Designing a minibinder against a phage tail assembly protein

The surface that the binder covers on this phage tail assembly protein has two parts. One is a stretch of loop and helix rich in nonpolar side chains, and the other is a mostly helical patch where proline and leucine lie among lysines. All structures here are computed, and every shift in binding is a prediction rather than a measurement.

Target sequence: MEKEKNLTQAAEAEAAAVEARKKQEMEDNPFLVFFKKPHTFEGVSYESVDLSGLEDLHAADMIAVNKTIERGGTVNVLPEMSLEYACLISARATGKPVEFFNALPPKEALKVKNRVTNFLYGED

Starting binder, 64 residues in four helices: SESALEAVEEKERELPGFADMMEEVYEDFPELKKYMASKDPAVQAEAKKIIDLLYEEFLEEQAQ

Backbone model:
């Protein structure tokens, strides 16, 4: 292969290395969610969010989240499908404001929701 | 009557870009098809909320 400063080949090699690193990090940490595009919140750019704090939540956290939703005028009959429930739980698990999660594009919010609901309600 | 699944499949046939988006969603959320086909009205209603949000995202991407 010609070696004369092929920046496209170098960029492709670096991108592949980055994706391999992300894949390894997700294998090491099942609570790590990478965003397809960096999420900018309050001037800070995030490539991922770590939901490992889910393991530290208690039933009181889930009850408090349901009460918050009910105060908003909605009865949450299916929390395992609710994006609002998942965002509120994620905020408690991460210490991030709920606005961080509410500002995610729907596809990224669904990734977060699936990790939350699989942890809280998943079987098999 | 029309299920959420049938409605989404029609949009996917009419809009290849939306079909591409939904394939990515189904990889991350395979249970969504089951929810869209559910006979339980509460499950159907929640699935429709999710689909509406995804469709709005698609339309916003189209406008860019």

Each mutant is built on the working design, meaning the best design so far.

The first mutant combines A4I, F29Y, A42E and E46K. For binding to the target, the set is predicted to be detrimental. In the starting binder, loop residue Phe29 rests against target Leu110 and Asn114, while Glu46 in helix 4 lies on target Leu78 and Met81. Adding a hydroxyl to one and reversing the charge of the other may disturb both patches, but the mutant cannot be placed reliably, so its contacts are unknown.

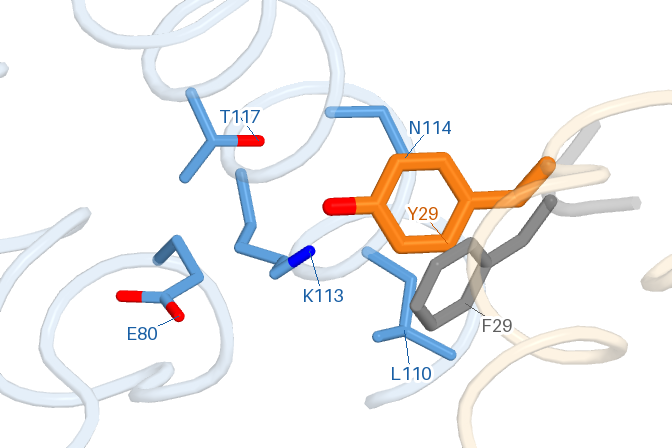
F29Y laid onto the earlier pose near target Leu110, Lys113 and Asn114, with the old side chain gray, the new one orange and target residues blue. In every panel, a dashed line is a polar contact in that particular model; the description keeps to bonds found in a majority of the models.

The next changes are E46F, K49E and E57D, and the modelled hold on the target loosens. Binder Glu57, in helix 4, originally touches target Pro106 and Lys107 and hydrogen bonds to the latter's backbone. Aspartate is one carbon shorter and might not reach, though there is no dependable pose to check.

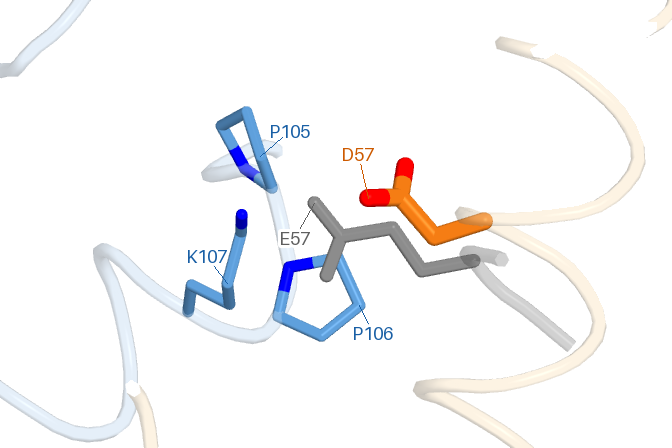
E57D beside target Pro105, Pro106 and Lys107.

The binder with F29K, V43M, L53W and E57D is expected to underperform the working design. Its placement is uncertain. Lysine puts a charge where the binder's aromatic ring met target Leu110, a plausible cost, while methionine and tryptophan add bulk beside target Met81 and Pro106, respectively.

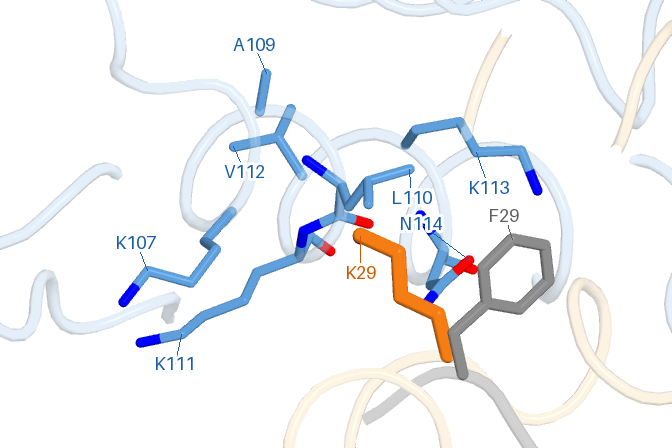
F29K overlaid on the earlier pose, near target Leu110 and Asn114.

With V25L, E46N and L53W, predicted affinity decreases. Binder Val25 in helix 2 and Leu53 in helix 4 originally meet target Lys107 and Pro106, respectively. Larger replacements could crowd these adjacent residues, but the model settles on no clear arrangement.

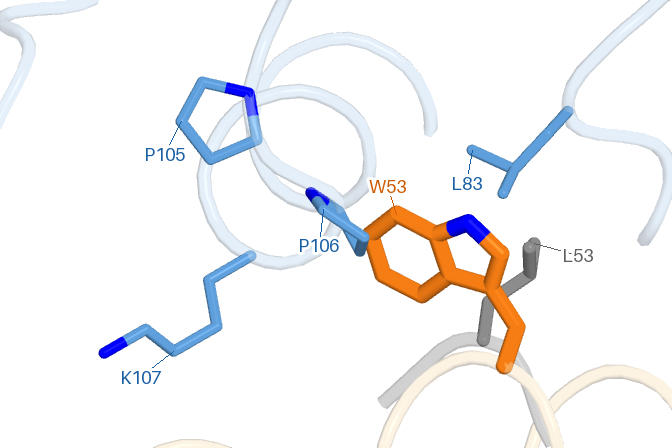
L53W overlaid on the earlier pose, near target Leu83 and Pro106.

In simulations of the complex, the mutant with D28E, E46R, L53Y and L54F binds less favorably than the working design. All four side chains grow, including binder Leu54, which sat against target Lys107 and Leu110. Without a trustworthy pose, added bulk and the charge reversal at position 46 both remain possible causes.

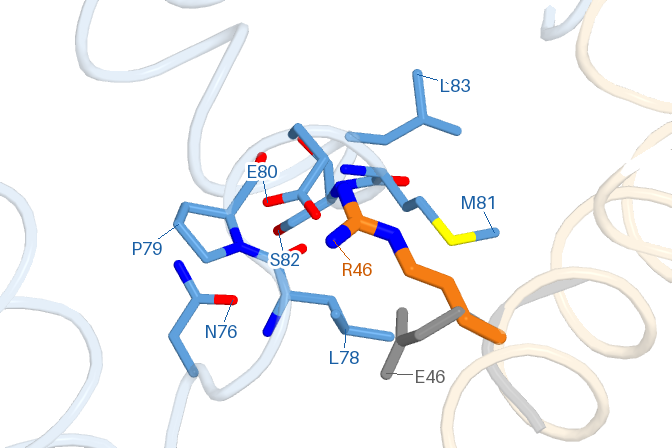
E46R overlaid on the earlier pose, near target Leu78, Met81 and Ser82.

With F29Y, Y35P and I50K, computed binding comes out weaker than for the working design, and no reliable complex emerges. Proline removes the binder ring that touched target Met81 and may distort helix 3. Lysine brings a charge to where binder Ile50 met the nonpolar target Leu110.

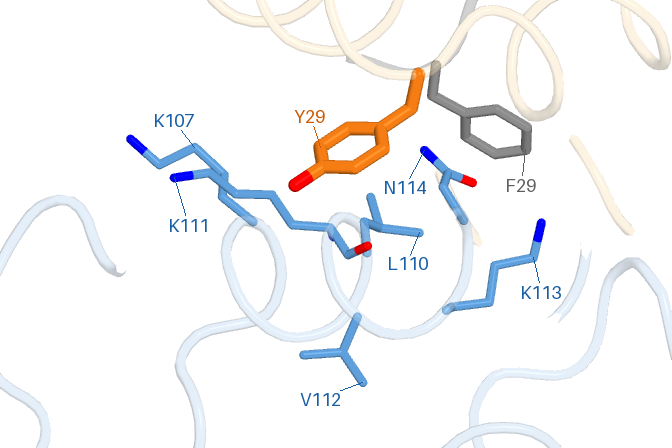
F29Y overlaid on the earlier pose, near target Lys107, Leu110 and Asn114.

For binding, the combination of E24Q, E46M and I50M is predicted to be detrimental. Neutral glutamine cannot keep the salt bridges from binder Glu24 to target Lys36 and Lys107, and flexible methionine may fit target Leu110 less well than binder Ile50 does. The new contacts are unresolved, and the starting sequence remains the working design.

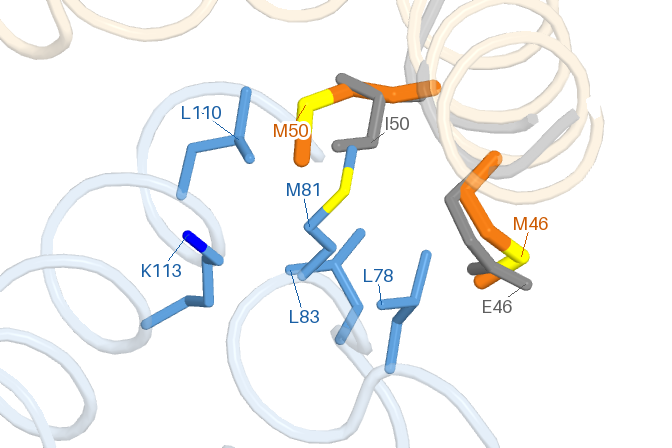
E46M and I50M overlaid on the earlier pose, near target Leu78, Met81 and Leu110.

The next changes are S3T, D28E, Y35E and V43I, and the modelled hold on the target tightens. Binder Glu35 keeps tyrosine's contact with target Met81, and Ile43 touches Met81 but no longer Leu78. Binder Glu28 only grazes target Lys111 and gives up a backbone hydrogen bond to Asn114, while Thr3 makes no lasting contact.

Elsewhere, binder Phe29, Glu46 and Ile50 gain contacts with target Lys111, Ser82 and Lys113, respectively, although others lapse, including the salt bridge to target Lys36. The benefit may come from this resettling, and no single change can take the credit. All four enter the working design.

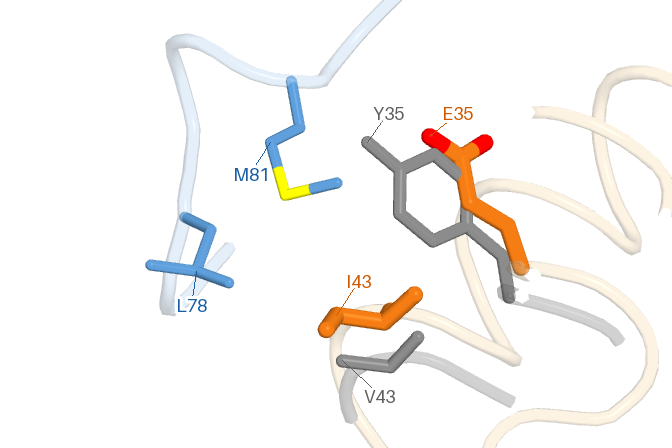
V43I and Y35E beside target Leu78 and Met81.

The binder with E2M, L15G and I51L is predicted to outbind the working design by a wide margin. Positions 2 and 15 lie in loops and 51 in helix 4, and none steadily touches the target before or after. Yet helix 3 engages further: binder Glu31 meets target Asn114, and Glu35 forms a salt bridge with target Lys113. Meanwhile binder Glu24, Phe29 and Ile43 let go of target Lys107, Asn114 and Met81, respectively. Glycine allows backbone angles that leucine disfavors, so the helices may sit differently, but its role is not isolated. All three changes are carried forward.

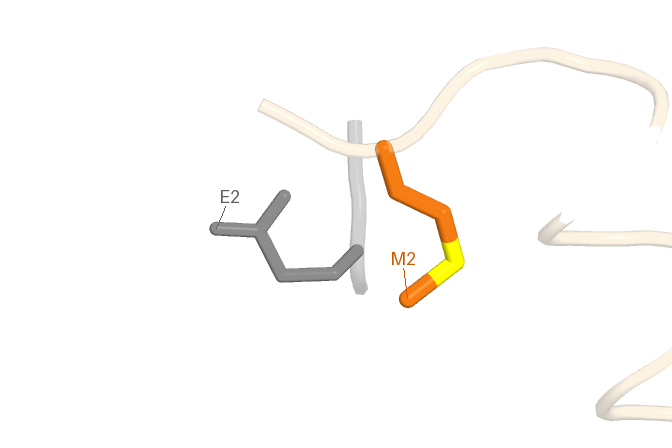
E2M, with the old binder laid onto the new pose and no target residue close enough to draw.

With E12M, A19K and K48A, predicted affinity increases. These positions, in helices 1, 2 and 4, make no lasting contact with the target in either form, so contacts do not explain the gain. The mutant becomes the working design, and its modelled interface is now the reference.

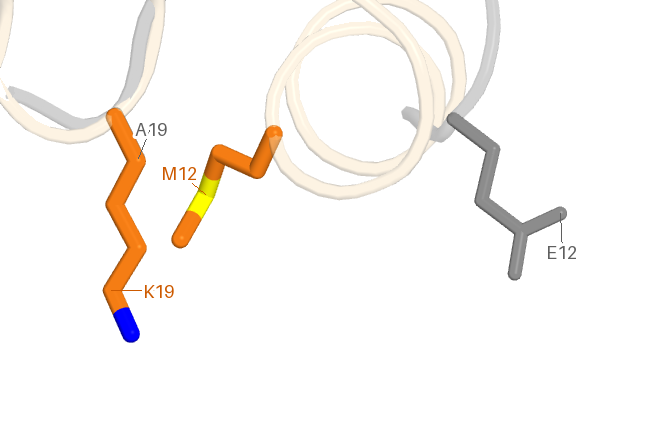
E12M and A19K, with the old binder laid onto the new pose and no target residue close enough to draw.

In simulations, the mutant with E31N, E46N and E57M binds far less favorably than the working design. Binder residue 31 trades its hydrogen bond to target Asn114 for one to Asn118. Binder Asn46 keeps glutamate's hydrogen bond to target Asn76 and adds one to the Leu78 backbone, while Met57 touches target Lys107 as well as Pro106. The salt bridge to Lys107 passes from binder Glu28 to Glu24. Removing three negative charges from a binder facing a lysine-rich site may outweigh the new contacts.

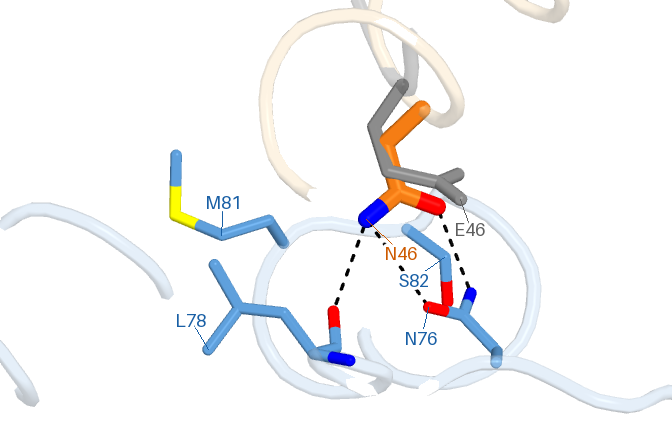
E46N beside target Asn76, Leu78, Met81 and Ser82.

With E28D, I50L and D52Q, computed binding comes out much weaker than for the working design. The shorter binder Asp28 loses the salt bridge to target Lys107. Binder Leu50 still meets target Leu83 and Lys113 but misses Leu110, and position 52 stays out of contact. Even conservative changes alter reach and branching, and either could matter here.

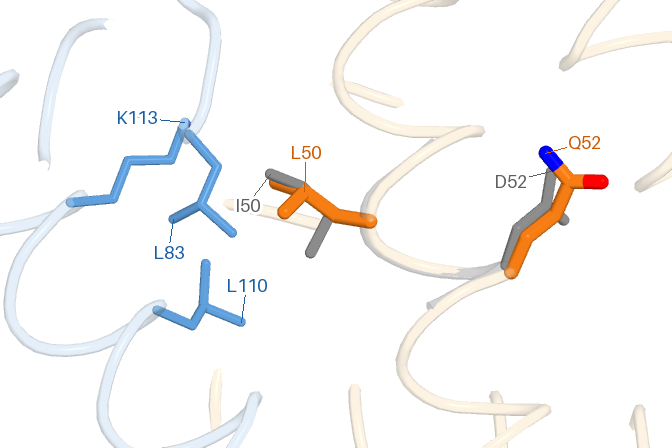
I50L and D52Q, with target Leu83, Leu110 and Lys113.

For binding, the set L5T, E31W and A45E is predicted to be strongly detrimental. Binder Trp31 still touches and hydrogen bonds to target Asn114, and positions 5 and 45 remain off the interface. However, binder Glu35 loses target Met81 and Lys113, and Ile50 loses target Leu83, although Leu54 gains target Leu110. The large ring may displace Glu35, one helical turn away.

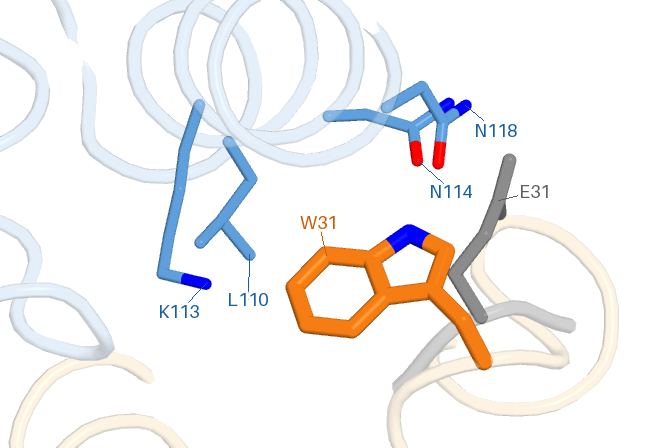
E31W beside target Leu110, Lys113, Asn114 and Asn118.

The next changes are F29L, E35R, I43K and E46W, and the modelled hold loosens greatly, leaving no credible pose. Arginine puts a positive charge where binder Glu35 paired with target Lys113, and lysine puts another beside the nonpolar target Leu78 and Met81. Leucine may also underfill the space that binder Phe29 occupied among target Lys107, Leu110 and Lys111.

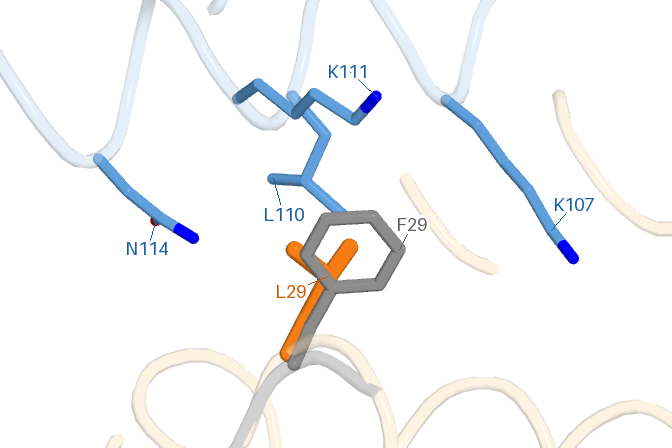
F29L overlaid on the earlier pose, near target Lys107, Leu110 and Lys111.

The binder with E35D, A42F and E46K is expected to fall far short of the working design. Binder Ala42 sits against target Val77 and Leu78, where a phenyl ring may not fit. Lysine, unlike binder Glu46, cannot accept a side-chain hydrogen bond from target Asn76. These are inferences from the old contacts, since the mutant's position is uncertain.

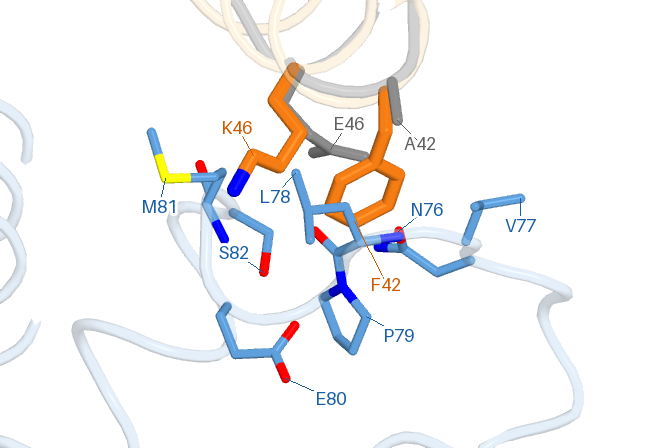
E46K and A42F overlaid on the earlier pose, near target Asn76, Val77, Leu78 and Met81.

With E35D, L54D and E57D, predicted affinity decreases sharply. Binder Asp35 loses the salt bridge to target Lys113 and only brushes Met81. Binder Asp54 merely skims target Pro106 and Lys107, which leucine covered, while Asp57 stays on Pro106. Binder Glu46 also swaps its hydrogen bond from target Asn76 to the Leu83 backbone. Extra negative charge apparently cannot replace reach and nonpolar packing.

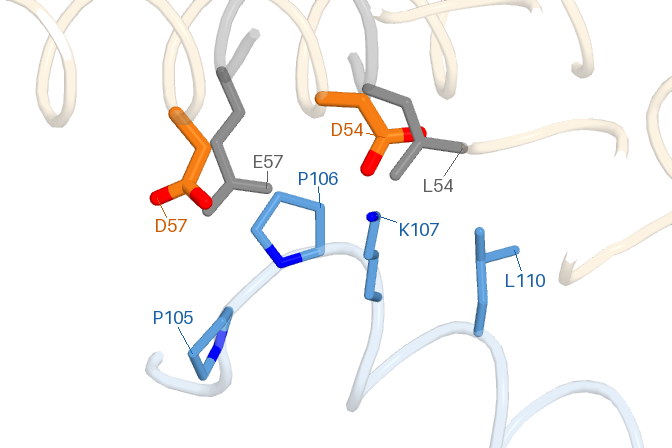
L54D and E57D beside target Pro106, Lys107 and Leu110.

In simulations, the mutant with E28Q, I50M and L54K binds far less favorably than the working design and has no well-defined placement. Glutamine removes the charge that paired with target Lys107, and binder Lys54 adds a like charge beside that same residue. Attraction may thus give way to repulsion.

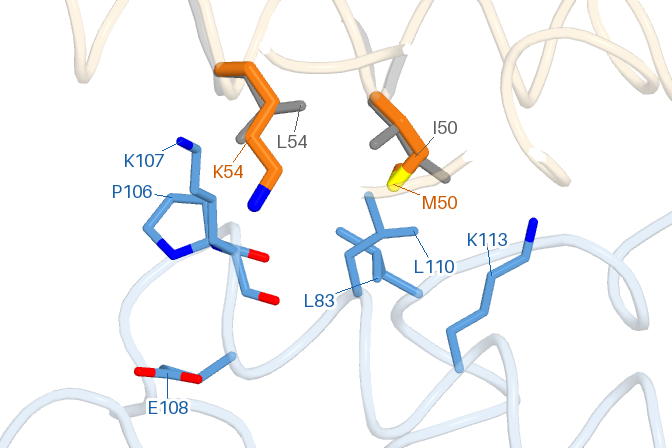
I50M and L54K overlaid on the earlier pose, near target Pro106, Lys107 and Leu110.

With E35D, A42V and I50Y, computed binding comes out much weaker than for the working design. Tyrosine may be too large for the space that binder Ile50 fills among target Leu83, Leu110 and Lys113, and aspartate again shortens the partner of Lys113. The pose is too doubtful to confirm either idea.

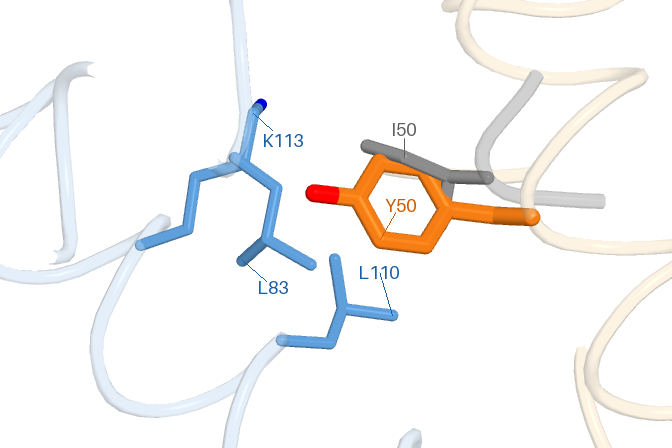
I50Y beside target Leu83, Leu110 and Lys113.

For binding, the combination of I50L, L53G and E57V is predicted to be strongly detrimental. Binder Leu50 again misses target Leu110, Gly53 gives up light contact with target Leu83 and Pro106, and Val57 stays on Pro106. The whole binder shifts, and its Leu54 leaves target Lys107. Glycine and valine also favor helices less than the residues they replace, which may unsettle helix 4.

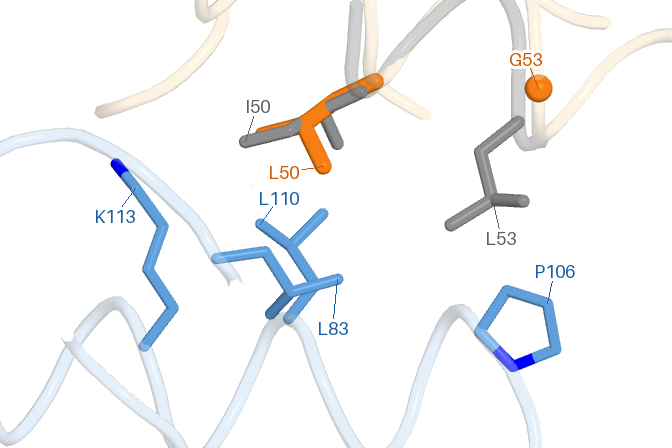
I50L and L53G beside target Leu83, Pro106, Leu110 and Lys113.

The best design overall carries E2M, S3T, E12M, L15G, A19K, D28E, Y35E, V43I, K48A and I51L, and it is predicted to bind far better than the start.

Final sequence: SMTALEAVEEKMREGPGFKDMMEEVYEEFPELKKEMASKDPAIQAEAAKILDLLYEEFLEEQAQ

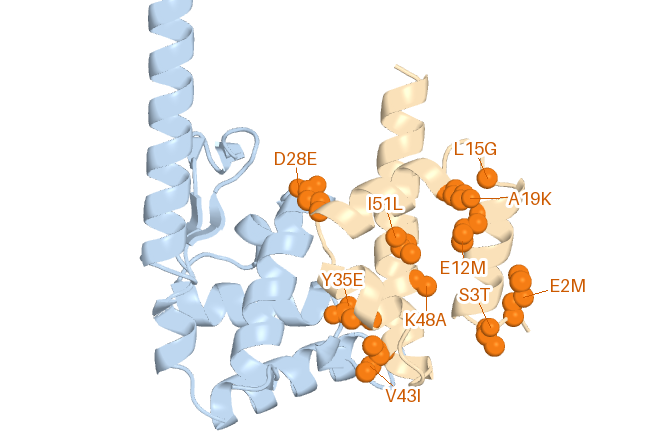
The final complex, with the target pale blue, the binder pale orange and side chains that differ from the start as orange spheres.

The predictions favor a nonpolar center bordered by glutamates, although changes were always made in groups, so each preference is an inference. At the center, binder Phe29 and Ile50 share target Leu110 and lie along the neighboring lysines, while Leu54 covers target Pro106 and Lys107. The small Ala42 and nonpolar Ile43 of the binder suit the target's Val77, Leu78 and Met81.

At the border, the predictions favor acidic side chains long enough to reach their partners. Binder Glu28 and Glu35 pair with target Lys107 and Lys113, binder Glu31 and Glu46 hydrogen bond to target Asn114 and Asn76, and binder Glu57 rests on target Pro106. Positions away from the interface also deserve attention, since the largest predicted gain comes from a set of them.

The changes to avoid in the binder, by these predictions, are shortening those glutamates or removing their charge, placing positive charge opposite the target's lysines, enlarging position 42, and replacing Phe29, Ile50 or Leu54 with side chains that are charged or differently shaped.